A binder for this site on the DUF3850 domain-containing protein from Lactococcus faced a mixed surface, where strands, helices and loops presented greasy side chains alongside acidic ones. Covering nonpolar groups is generally favorable, but stripping water from a charge or a backbone amide is costly unless a new partner replaces it. The problem was to balance the two with a small helical protein of 69 residues.

The target sequence was: MKIFEKKLDVQFFEDVESGKKNFEVRINDCDYQVGDIIELKAYGKCCNYCDGKSYKKYYSGNCSGWMNCSESEAETIRAKIVSIMNAELYNCDEVRDDVLVMFGSYDLRDVKKVLSDYFKVDRLPKDYVVLEIEVIDK

The starting minibinder was: SRLERVVRLIAKLERDAAALREEGRRTGEREPYRREAERLERIAELIRDFMLRYQRSGAALHFRKVEAE

Folding the sequences together gives this model.
């Protein structure tokens, strides 16, 4: 069981924390395995607010007038990886739909929206995966 | 159940691949039938690997409980 520390843009933090967003689209440049833990640390450039809430976050740019913290101090969601769908299977459209309807708890429309809005594509890029996650309460 | 439907999908893909390989033998045109059979076998392998990992993570147990009726 490995533990991965990854950035989570604060705009998604509340939805991931509540379970409304139960997936992550990520390049698989590491060896993700089902059962591994992902620690999603709140990340943003210059803002410690999301939807009227204050988060402790770290940032990757220069920022003045905002509260910053170290990566270890950032608000963190711990989640278990419960399924991994690679690009080869995801891009088999009709088969993917059958598998996701039967196994997955995430909505394909939400994944397509992330791909369209954030990645500007309609297919999962090579070397990317969709991680289904289940938040671990503390 | 949803799990039973996925198992049937895998079985269908594997049966279709076997039928294609047999047709290739029967007609003597093995290459086109072999290529399509290999494609279906690959898809079944990908689904099977996804399903196997899902069942080992306890998420498969959760998924089955939601599906049980």
């Amino acid at each position: 069981m490995k533990i991965f520390e990854k950035k989570l843009d604060v705009q998604f933090f509340e939805d991931v924390e509540s379970g409304k967003k139960n997936f992550e689209v990520r390049i698989n440049d590491c060896d993700y395995q089902v059962g591994d833990i992902i620690e999603l640390k709140a990340y943003g450039k210059c803002c410690n607010y999301c939807d009227g809430k204050s988060y402790k976050k770290y940032y990757s740019g220069n920022c003045s007038g905002w509260m910053n913290c170290s990566e270890s101090e950032a608000e963190t969601i711990r989640a278990k990886i419960v399924s991994i769908m690679n690009a080869e299977l995801y891009n088999c459209d009709e088969v993917r739909d059958d598998v996701l309807v039967m196994f997955g708890s995430y909505d394909l429309r939400d994944v397509k929206k992330v791909l369209s809005d954030y990645f500007k594509v309609d297919r999962l890029p090579k070397d990317y995966v969709v991680l289904e996650i289940e938040v671990i309460d503390k | 159940s949803r799990l039973e439907r996925v198992v049937r999908l895998i079985a269908k893909l594997e049966r279709d691949a076997a039928a294609l390989r047999e047709e290739g033998r029967r007609t003597g045109e093995r290459e086109p039938y072999r290529r399509e059979a290999e494609r279906l076998e690959r898809i079944a392998e990908l689904i099977r690997d996804f399903m196997l990992r899902y069942q080992r993570s306890g998420a498969a147990l959760h998924f089955r409980k939601v599906e049980a009726e």

All structures and changes in binding described here were computed from predicted interfaces, and none was measured. In each trial a script made one or more swaps in the incumbent, the best binder so far. At the outset, the binder's helix 2 made most of the contacts, with help from helix 1, helix 3 and a connecting loop.

Trial 1 combined p.Arg2Val and p.Phe50Tyr, and its predicted affinity came out behind the incumbent's. Binder Arg2 had rested on target Met102, while binder Phe50, in helix 2, lay among target Ser83, Ile84, Met85, Leu89, Val99 and Phe103. The variant could not be placed reliably. Tyrosine's hydroxyl may have lacked a partner in that largely nonpolar patch, though either swap could have been responsible.

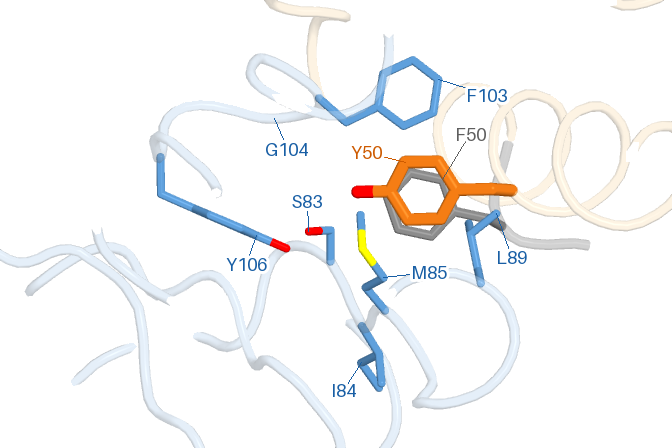
The p.Phe50Tyr swap is shown near target Ile84, Met85, Leu89 and Phe103, with the old side chain gray, the new one orange and target residues blue. Only one of the repeated predictions is pictured each time, with dashes for its possible hydrogen bonds; the text follows the consensus of the predictions, so the two can differ.

Trial 2 tested p.Arg5Tyr with p.Val6Ile, and the computed verdict was a loss. Both original helix 1 residues had touched target Met102, and the valine also reached target Phe103. No dependable arrangement emerged, so crowding by the new ring or the extra carbon remained only a guess.

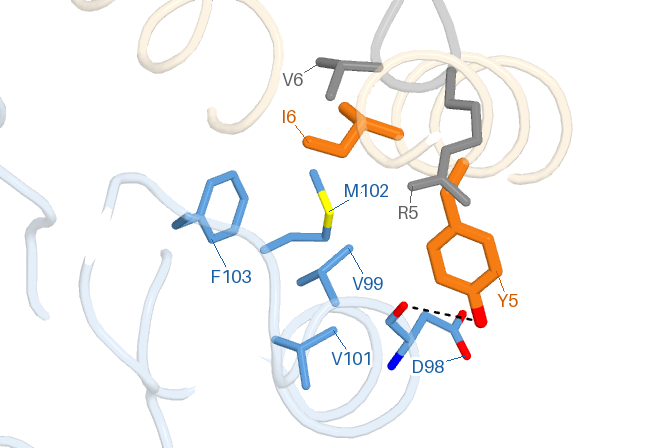
The p.Arg5Tyr and p.Val6Ile swaps are shown with target Val99, Met102 and Phe103.

In trial 3, p.Glu67Leu appeared inconsequential for predicted binding. Neither side chain at this helix 3 position made lasting contact with the target, which probably explained why removing a charge mattered so little. The swap was not kept.

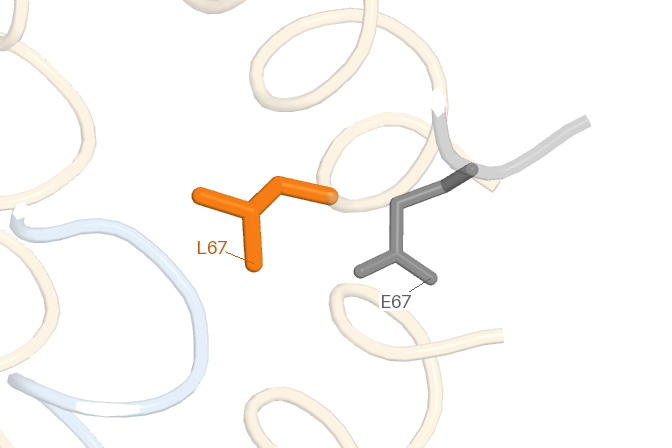
The p.Glu67Leu swap is shown, with no target residue near enough to draw.

Trial 4 paired p.Leu46Pro with p.Phe50Tyr, and modelled affinity fell far behind the incumbent's. Binder Leu46 had leaned on target Glu88 and Leu89, one helical turn from binder Phe50. The variant found no clear binding position. Proline lacks the amide hydrogen that a helix needs, so it plausibly disturbed helix 2, adding to any cost of the tyrosine.

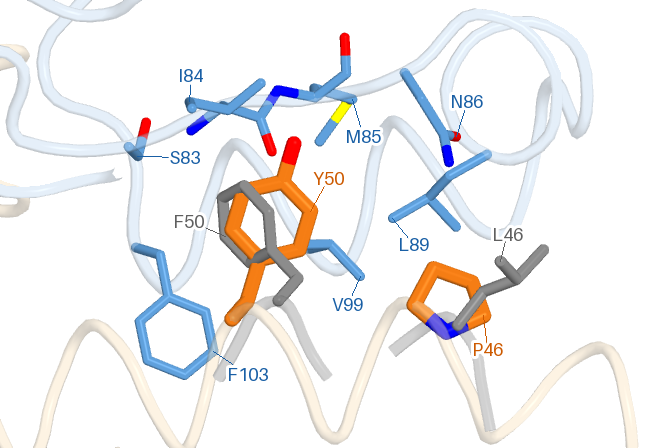
The p.Leu46Pro and p.Phe50Tyr swaps are shown with target Ile84, Met85, Leu89 and Phe103.

Trial 5 tested p.Arg53Pro alone, and the predicted verdict was a loss. Binder Arg53, at the end of helix 2, had lain against target Val34. With proline there, the complex became uncertain, perhaps because that contact was gone or because the ring strained the backbone.

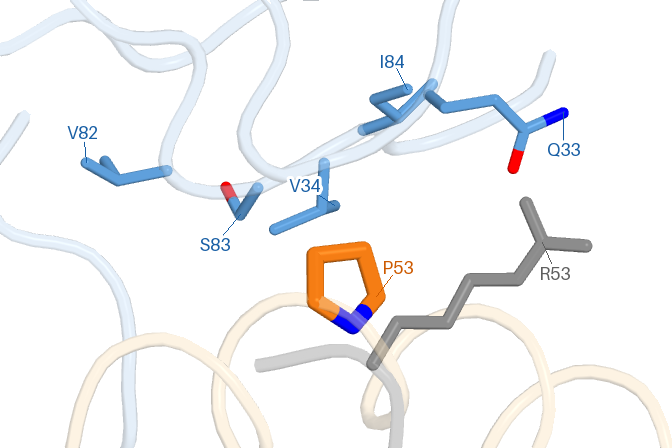
The p.Arg53Pro swap is shown with target Val34, Val82 and Ser83.

In trial 6, p.Phe50His appeared detrimental to predicted binding, and the binder's placement was unresolved. This swap isolated position 50. Histidine is aromatic but smaller and more polar than phenylalanine, suggesting that the patch around target Met85, Leu89 and Phe103 needed a generous nonpolar face.

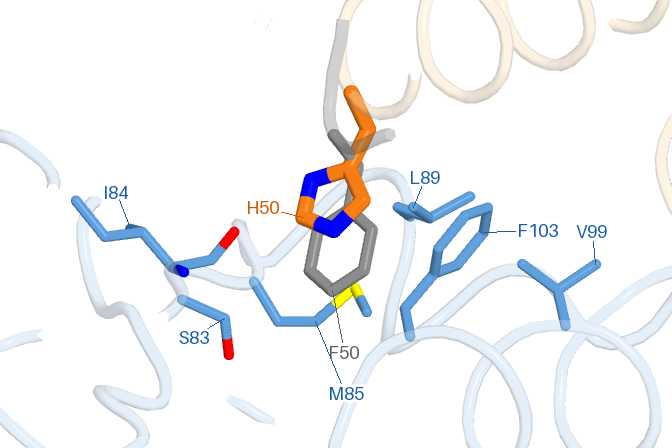
The p.Phe50His swap is shown among target Ile84, Met85, Leu89 and Phe103.

Trial 7 introduced p.Ser57Pro, and its predicted affinity came out ahead. Binder Ser57, at the start of helix 3, had only grazed target Val34 and Val82, and the proline made no lasting contact. The binder shifted, however, and formed backbone-to-backbone hydrogen bonds from its Tyr54 to target Ile84 and from its Arg56 to target Val82. Binder Tyr54 now nestled against target Ile84 instead of Ser83, while binder Val6 left target Phe103. Proline is often comfortable at the start of a helix, and may have held the preceding loop in a shape suited to the target's strand. This variant became the incumbent.

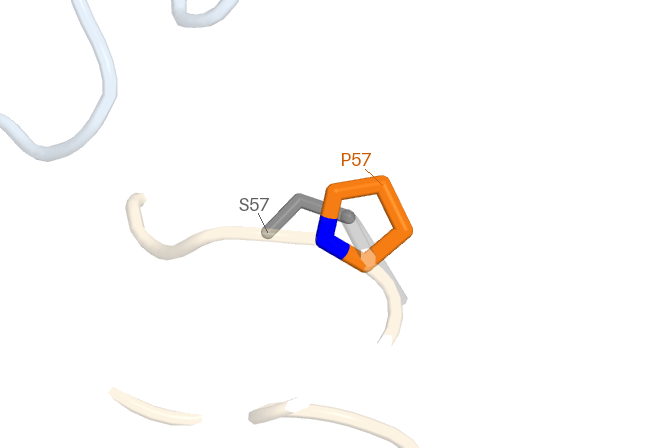
The p.Ser57Pro swap is shown, with no target residue close enough to include.

Trial 8 brought together p.Leu46Tyr, p.Ile47Met and p.Met51Leu, and the computed verdict was a large loss. The original helix 2 residues had met target Glu88 and Leu89, Val95, and Phe103, respectively. No trustworthy complex was obtained. The replacements were still largely hydrophobic, hinting that shape mattered, but their effects could not be separated.

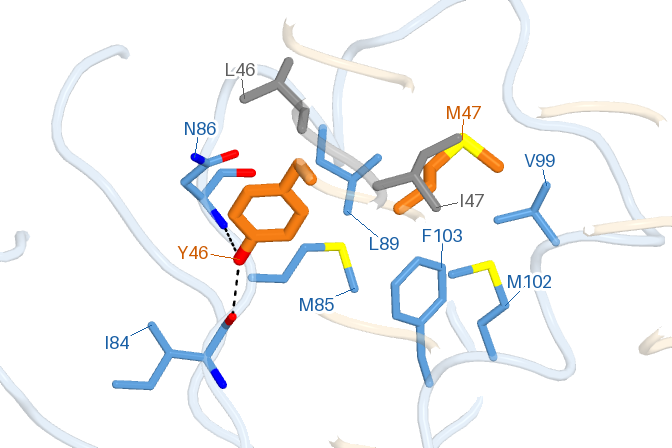
The p.Leu46Tyr and p.Ile47Met swaps are shown with target Asn86, Leu89, Val99 and Phe103.

In trial 9, p.Leu46Arg, p.Tyr54His and p.Gln55Met together appeared strongly detrimental to modelled binding. They put a charge where leucine had covered target Leu89, altered the loop residue paired with target Ile84, and replaced a glutamine that only brushed the target. Without a settled arrangement for the variant, the cause stayed open.

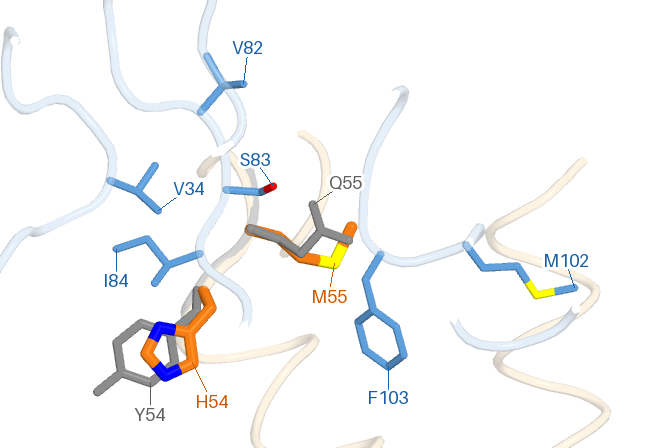
The p.Tyr54His and p.Gln55Met swaps are shown with target Val34, Val82, Ile84 and Phe103.

Trial 10 joined p.Leu46Gln to p.Phe50Pro, and expected affinity came out far behind. Both original residues had contacted target Leu89, and the variant had no reliable placement. A polar amide, a missing aromatic ring and a proline within helix 2 were all plausible costs.

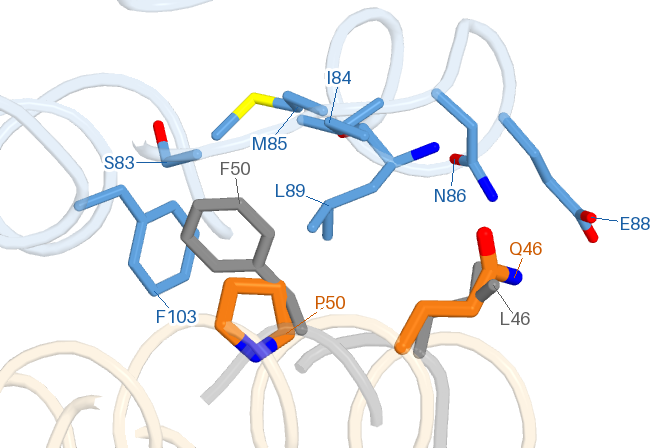
The p.Leu46Gln and p.Phe50Pro swaps are shown with target Met85, Glu88, Leu89 and Phe103.

Trial 11 tested p.Leu3Phe with p.Phe50Leu, and the predicted verdict was a heavy loss. Binder Leu3 had made no persistent target contact, and the new complex was poorly defined. Leucine at position 50 may have been too small to span target Met85, Leu89 and Phe103, although the added bulk in helix 1 could also have hurt.

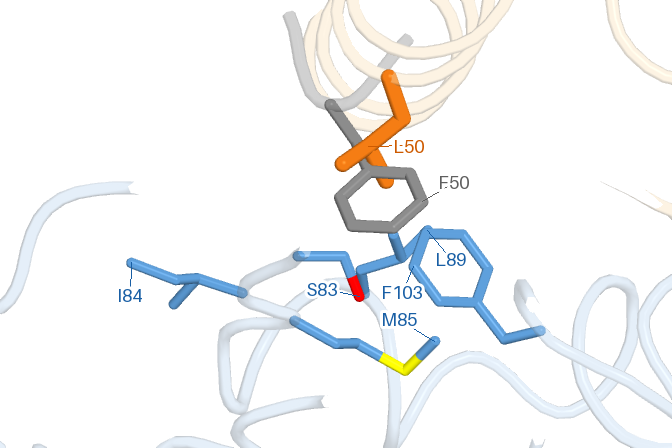
The p.Phe50Leu swap is shown with target Ile84, Met85, Leu89 and Phe103.

In trial 12, p.Glu4Arg and p.Lys12Arg appeared beneficial to predicted binding. Neither helix 1 position had engaged the target steadily, and binder Arg4 still did not, but binder Arg12 formed a salt bridge with target Asp98. Arginine's long reach and broad charged tip suit a carboxylate. The charge reversal at position 4 might also have favored this acidic surface from a distance, so neither swap earned sole credit. Both were carried forward.

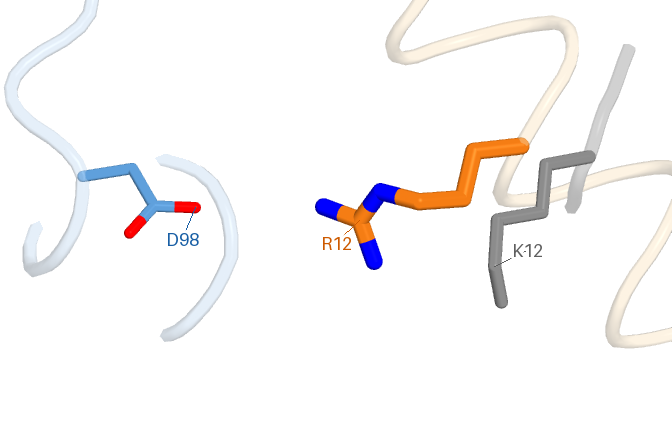
The p.Lys12Arg swap is shown with target Asp98.

Trial 13 made p.Ile47Lys, and computed affinity dropped far behind the incumbent's. Binder Ile47 had sat against target Val95 and Phe103. The binder now docked differently, with the lysine touching target Val101 and hydrogen bonding to the backbone of target Leu100, Phe103 and Gly104. Those bonds apparently did not repay the cost of putting a charge into a hydrophobic face.

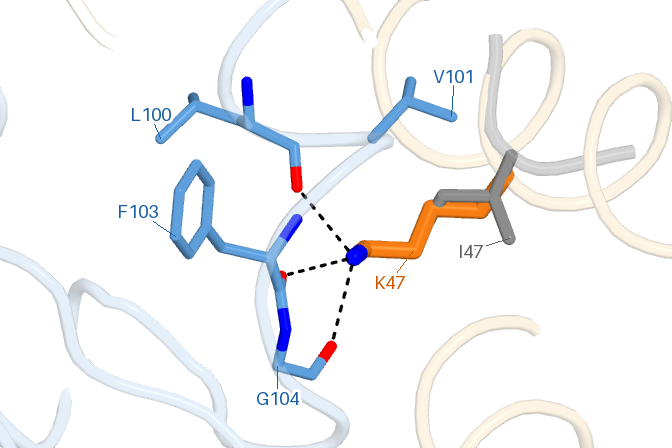
The p.Ile47Lys swap is shown with target Leu100, Val101, Phe103 and Gly104.

Trial 14 tested p.Glu14Arg with p.Tyr54Arg, and the modelled verdict was a large loss. Binder position 14 had no stable contact either way. Binder Arg54 gave up the pairing with target Ile84 for a hydrogen bond to the backbone of target Phe103 and a salt bridge with target Glu132. As the binder moved, its Arg42 and Gln55 gained contacts, but its Arg56 lost both the backbone bond to target Val82 and a salt bridge with target Glu134. The loop's original grip on the strand seemed worth more than its replacements.

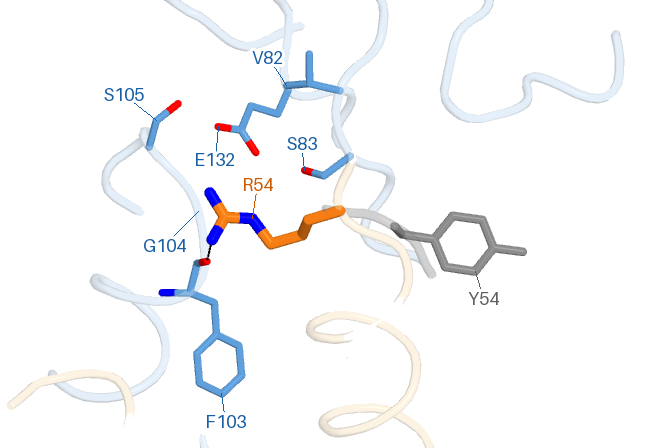
The p.Tyr54Arg swap is shown with target Val82, Phe103 and Glu132.

In trial 15, p.Ile43Ala, p.Leu46Arg and p.Tyr54Asn appeared severely detrimental to predicted binding. Binder Ala43 still touched target Glu94 but no longer reached target Cys92, while binder Arg46 and Asn54 kept their predecessors' partners. Binder Arg42 lost its salt bridge with target Glu88, possibly through competition from the new arginine. These modest changes did not fully explain so large a drop.

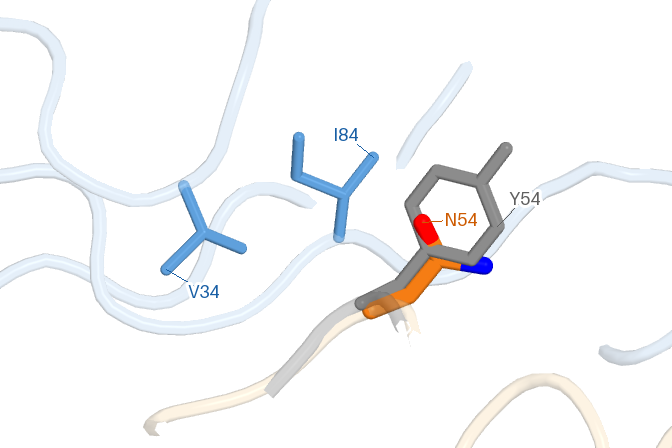
The p.Tyr54Asn swap is shown with target Val34 and Ile84.

Trial 16 combined p.Leu3Ile, p.Asp49Glu and p.Phe50Trp, and predicted affinity came out ahead. Binder Trp50 remained against target Met85, Leu89 and Phe103 and hydrogen bonded to the backbone of target Ile84. An indole offers both a broad nonpolar face and an NH donor, which probably suited a greasy patch beside a strand. Binder Ile3 gained contact with target Phe103, binder Arg2 moved its packing from target Met102 to Phe103, and binder Ile47 traded target Val95 for Leu100. Binder position 49 stayed unengaged. All three swaps were kept, with their separate contributions unknown.

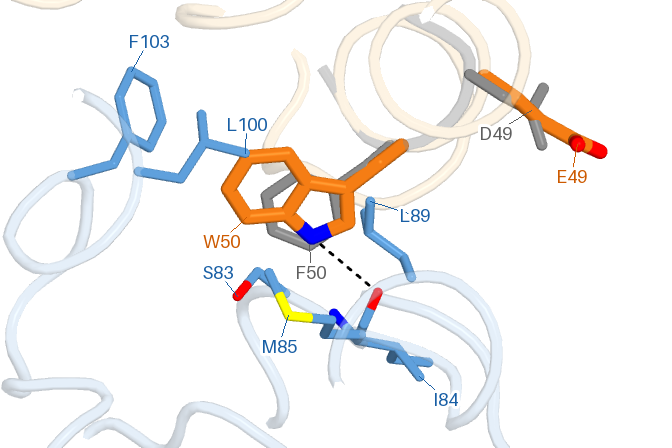
The p.Phe50Trp and p.Asp49Glu swaps are shown with target Ile84, Met85, Leu89 and Phe103.

Trial 17 tested p.Arg39Gly with p.Leu46Phe, and the computed verdict was a steep loss, with no convincing complex. Binder Arg39 had formed a salt bridge with target Glu94. Glycine could not supply that and tends to loosen helices, while phenylalanine may have fitted poorly against target Glu88 and Leu89.

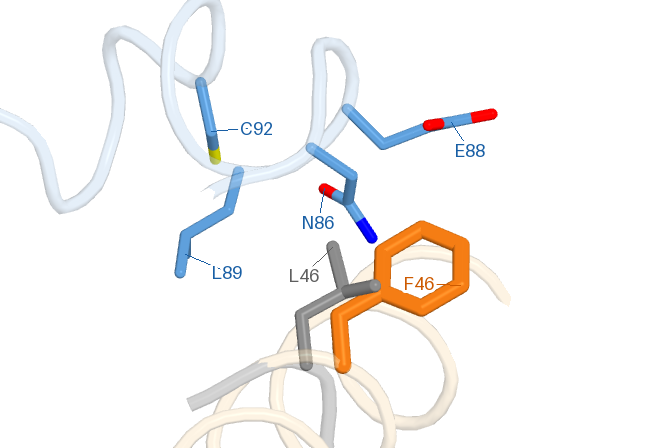
The p.Leu46Phe swap is shown with target Asn86, Glu88, Leu89 and Cys92.

In trial 18, p.Ile47Val appeared inconsequential for modelled binding. The shorter side chain left target Leu100 and only skimmed target Leu89. Binder Val6 and Leu9 also lost target Leu100, but binder Trp50 picked it up, and binder Leu9 and Ile43 reached target Val95. This repacking may have compensated for the missing carbon. The incumbent kept its isoleucine.

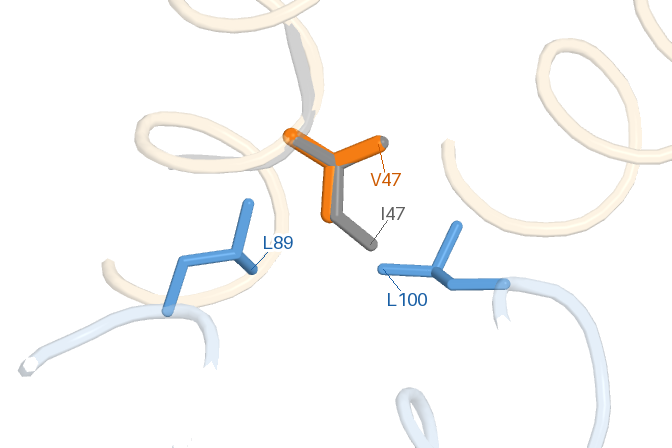
The p.Ile47Val swap is shown with target Leu89 and Leu100.

Trial 19 made p.Leu46Tyr alone, and predicted affinity came out far behind. Where leucine had fitted against target Glu88 and Leu89, tyrosine left the binder without a well-defined position. Its rigid, hydroxyl-tipped ring probably mismatched a spot suited to a medium-sized aliphatic group, a reading consistent with the other variants at this position.

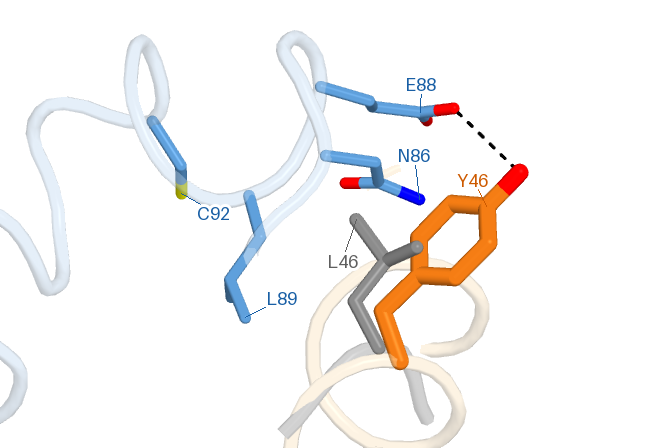
The p.Leu46Tyr swap is shown with target Asn86, Glu88, Leu89 and Cys92.

The best design overall was the incumbent from trial 16, carrying p.Leu3Ile, p.Glu4Arg, p.Lys12Arg, p.Asp49Glu, p.Phe50Trp and p.Ser57Pro. Its interface was modelled with confidence, and its predicted binding was far better than the starting design's.

Its sequence was: SRIRRVVRLIARLERDAAALREEGRRTGEREPYRREAERLERIAELIREWMLRYQRPGAALHFRKVEAE

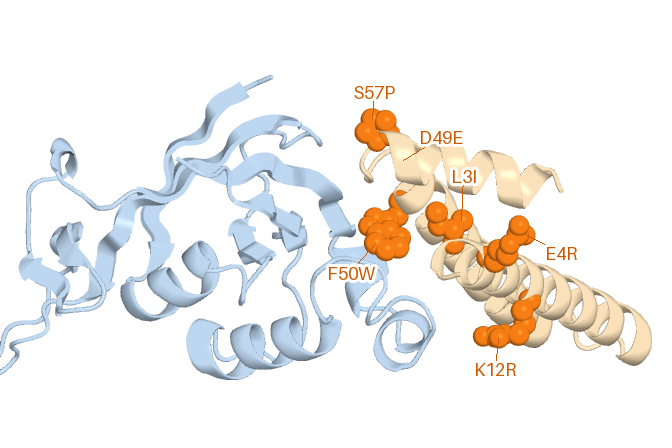
The whole final complex is shown with the target pale blue, the binder pale orange and the side chains that differ from the start as orange spheres.

The predictions favored a closely fitted hydrophobic face on the binder's helix 2. Position 46 was best served by leucine against target Glu88 and Leu89, and position 47 by isoleucine or valine. Position 50 suited a large, mostly nonpolar ring over target Met85, Leu89 and Phe103, with tryptophan also bonding to the backbone of target Ile84. Binder Ile3, Val6, Leu9 and Met51 extended this cover over target Val99, Leu100 and Phe103, and binder Ile43 reached target Cys92.

Around that core, the predictions favored backbone pairing of binder Tyr54 and Arg56 with target Ile84 and Val82, supported by proline at binder position 57. Binder Arg39 and Arg42 answered target Glu94 and Glu88. Arginines at binder positions 4 and 12 helped as a pair, although neither was among the final contacts. The changes to avoid were proline in helix 2, aromatic or polar replacements at position 46, lysine at 47, smaller or more polar side chains at 50, and swaps that pulled the loop away from the target's strand.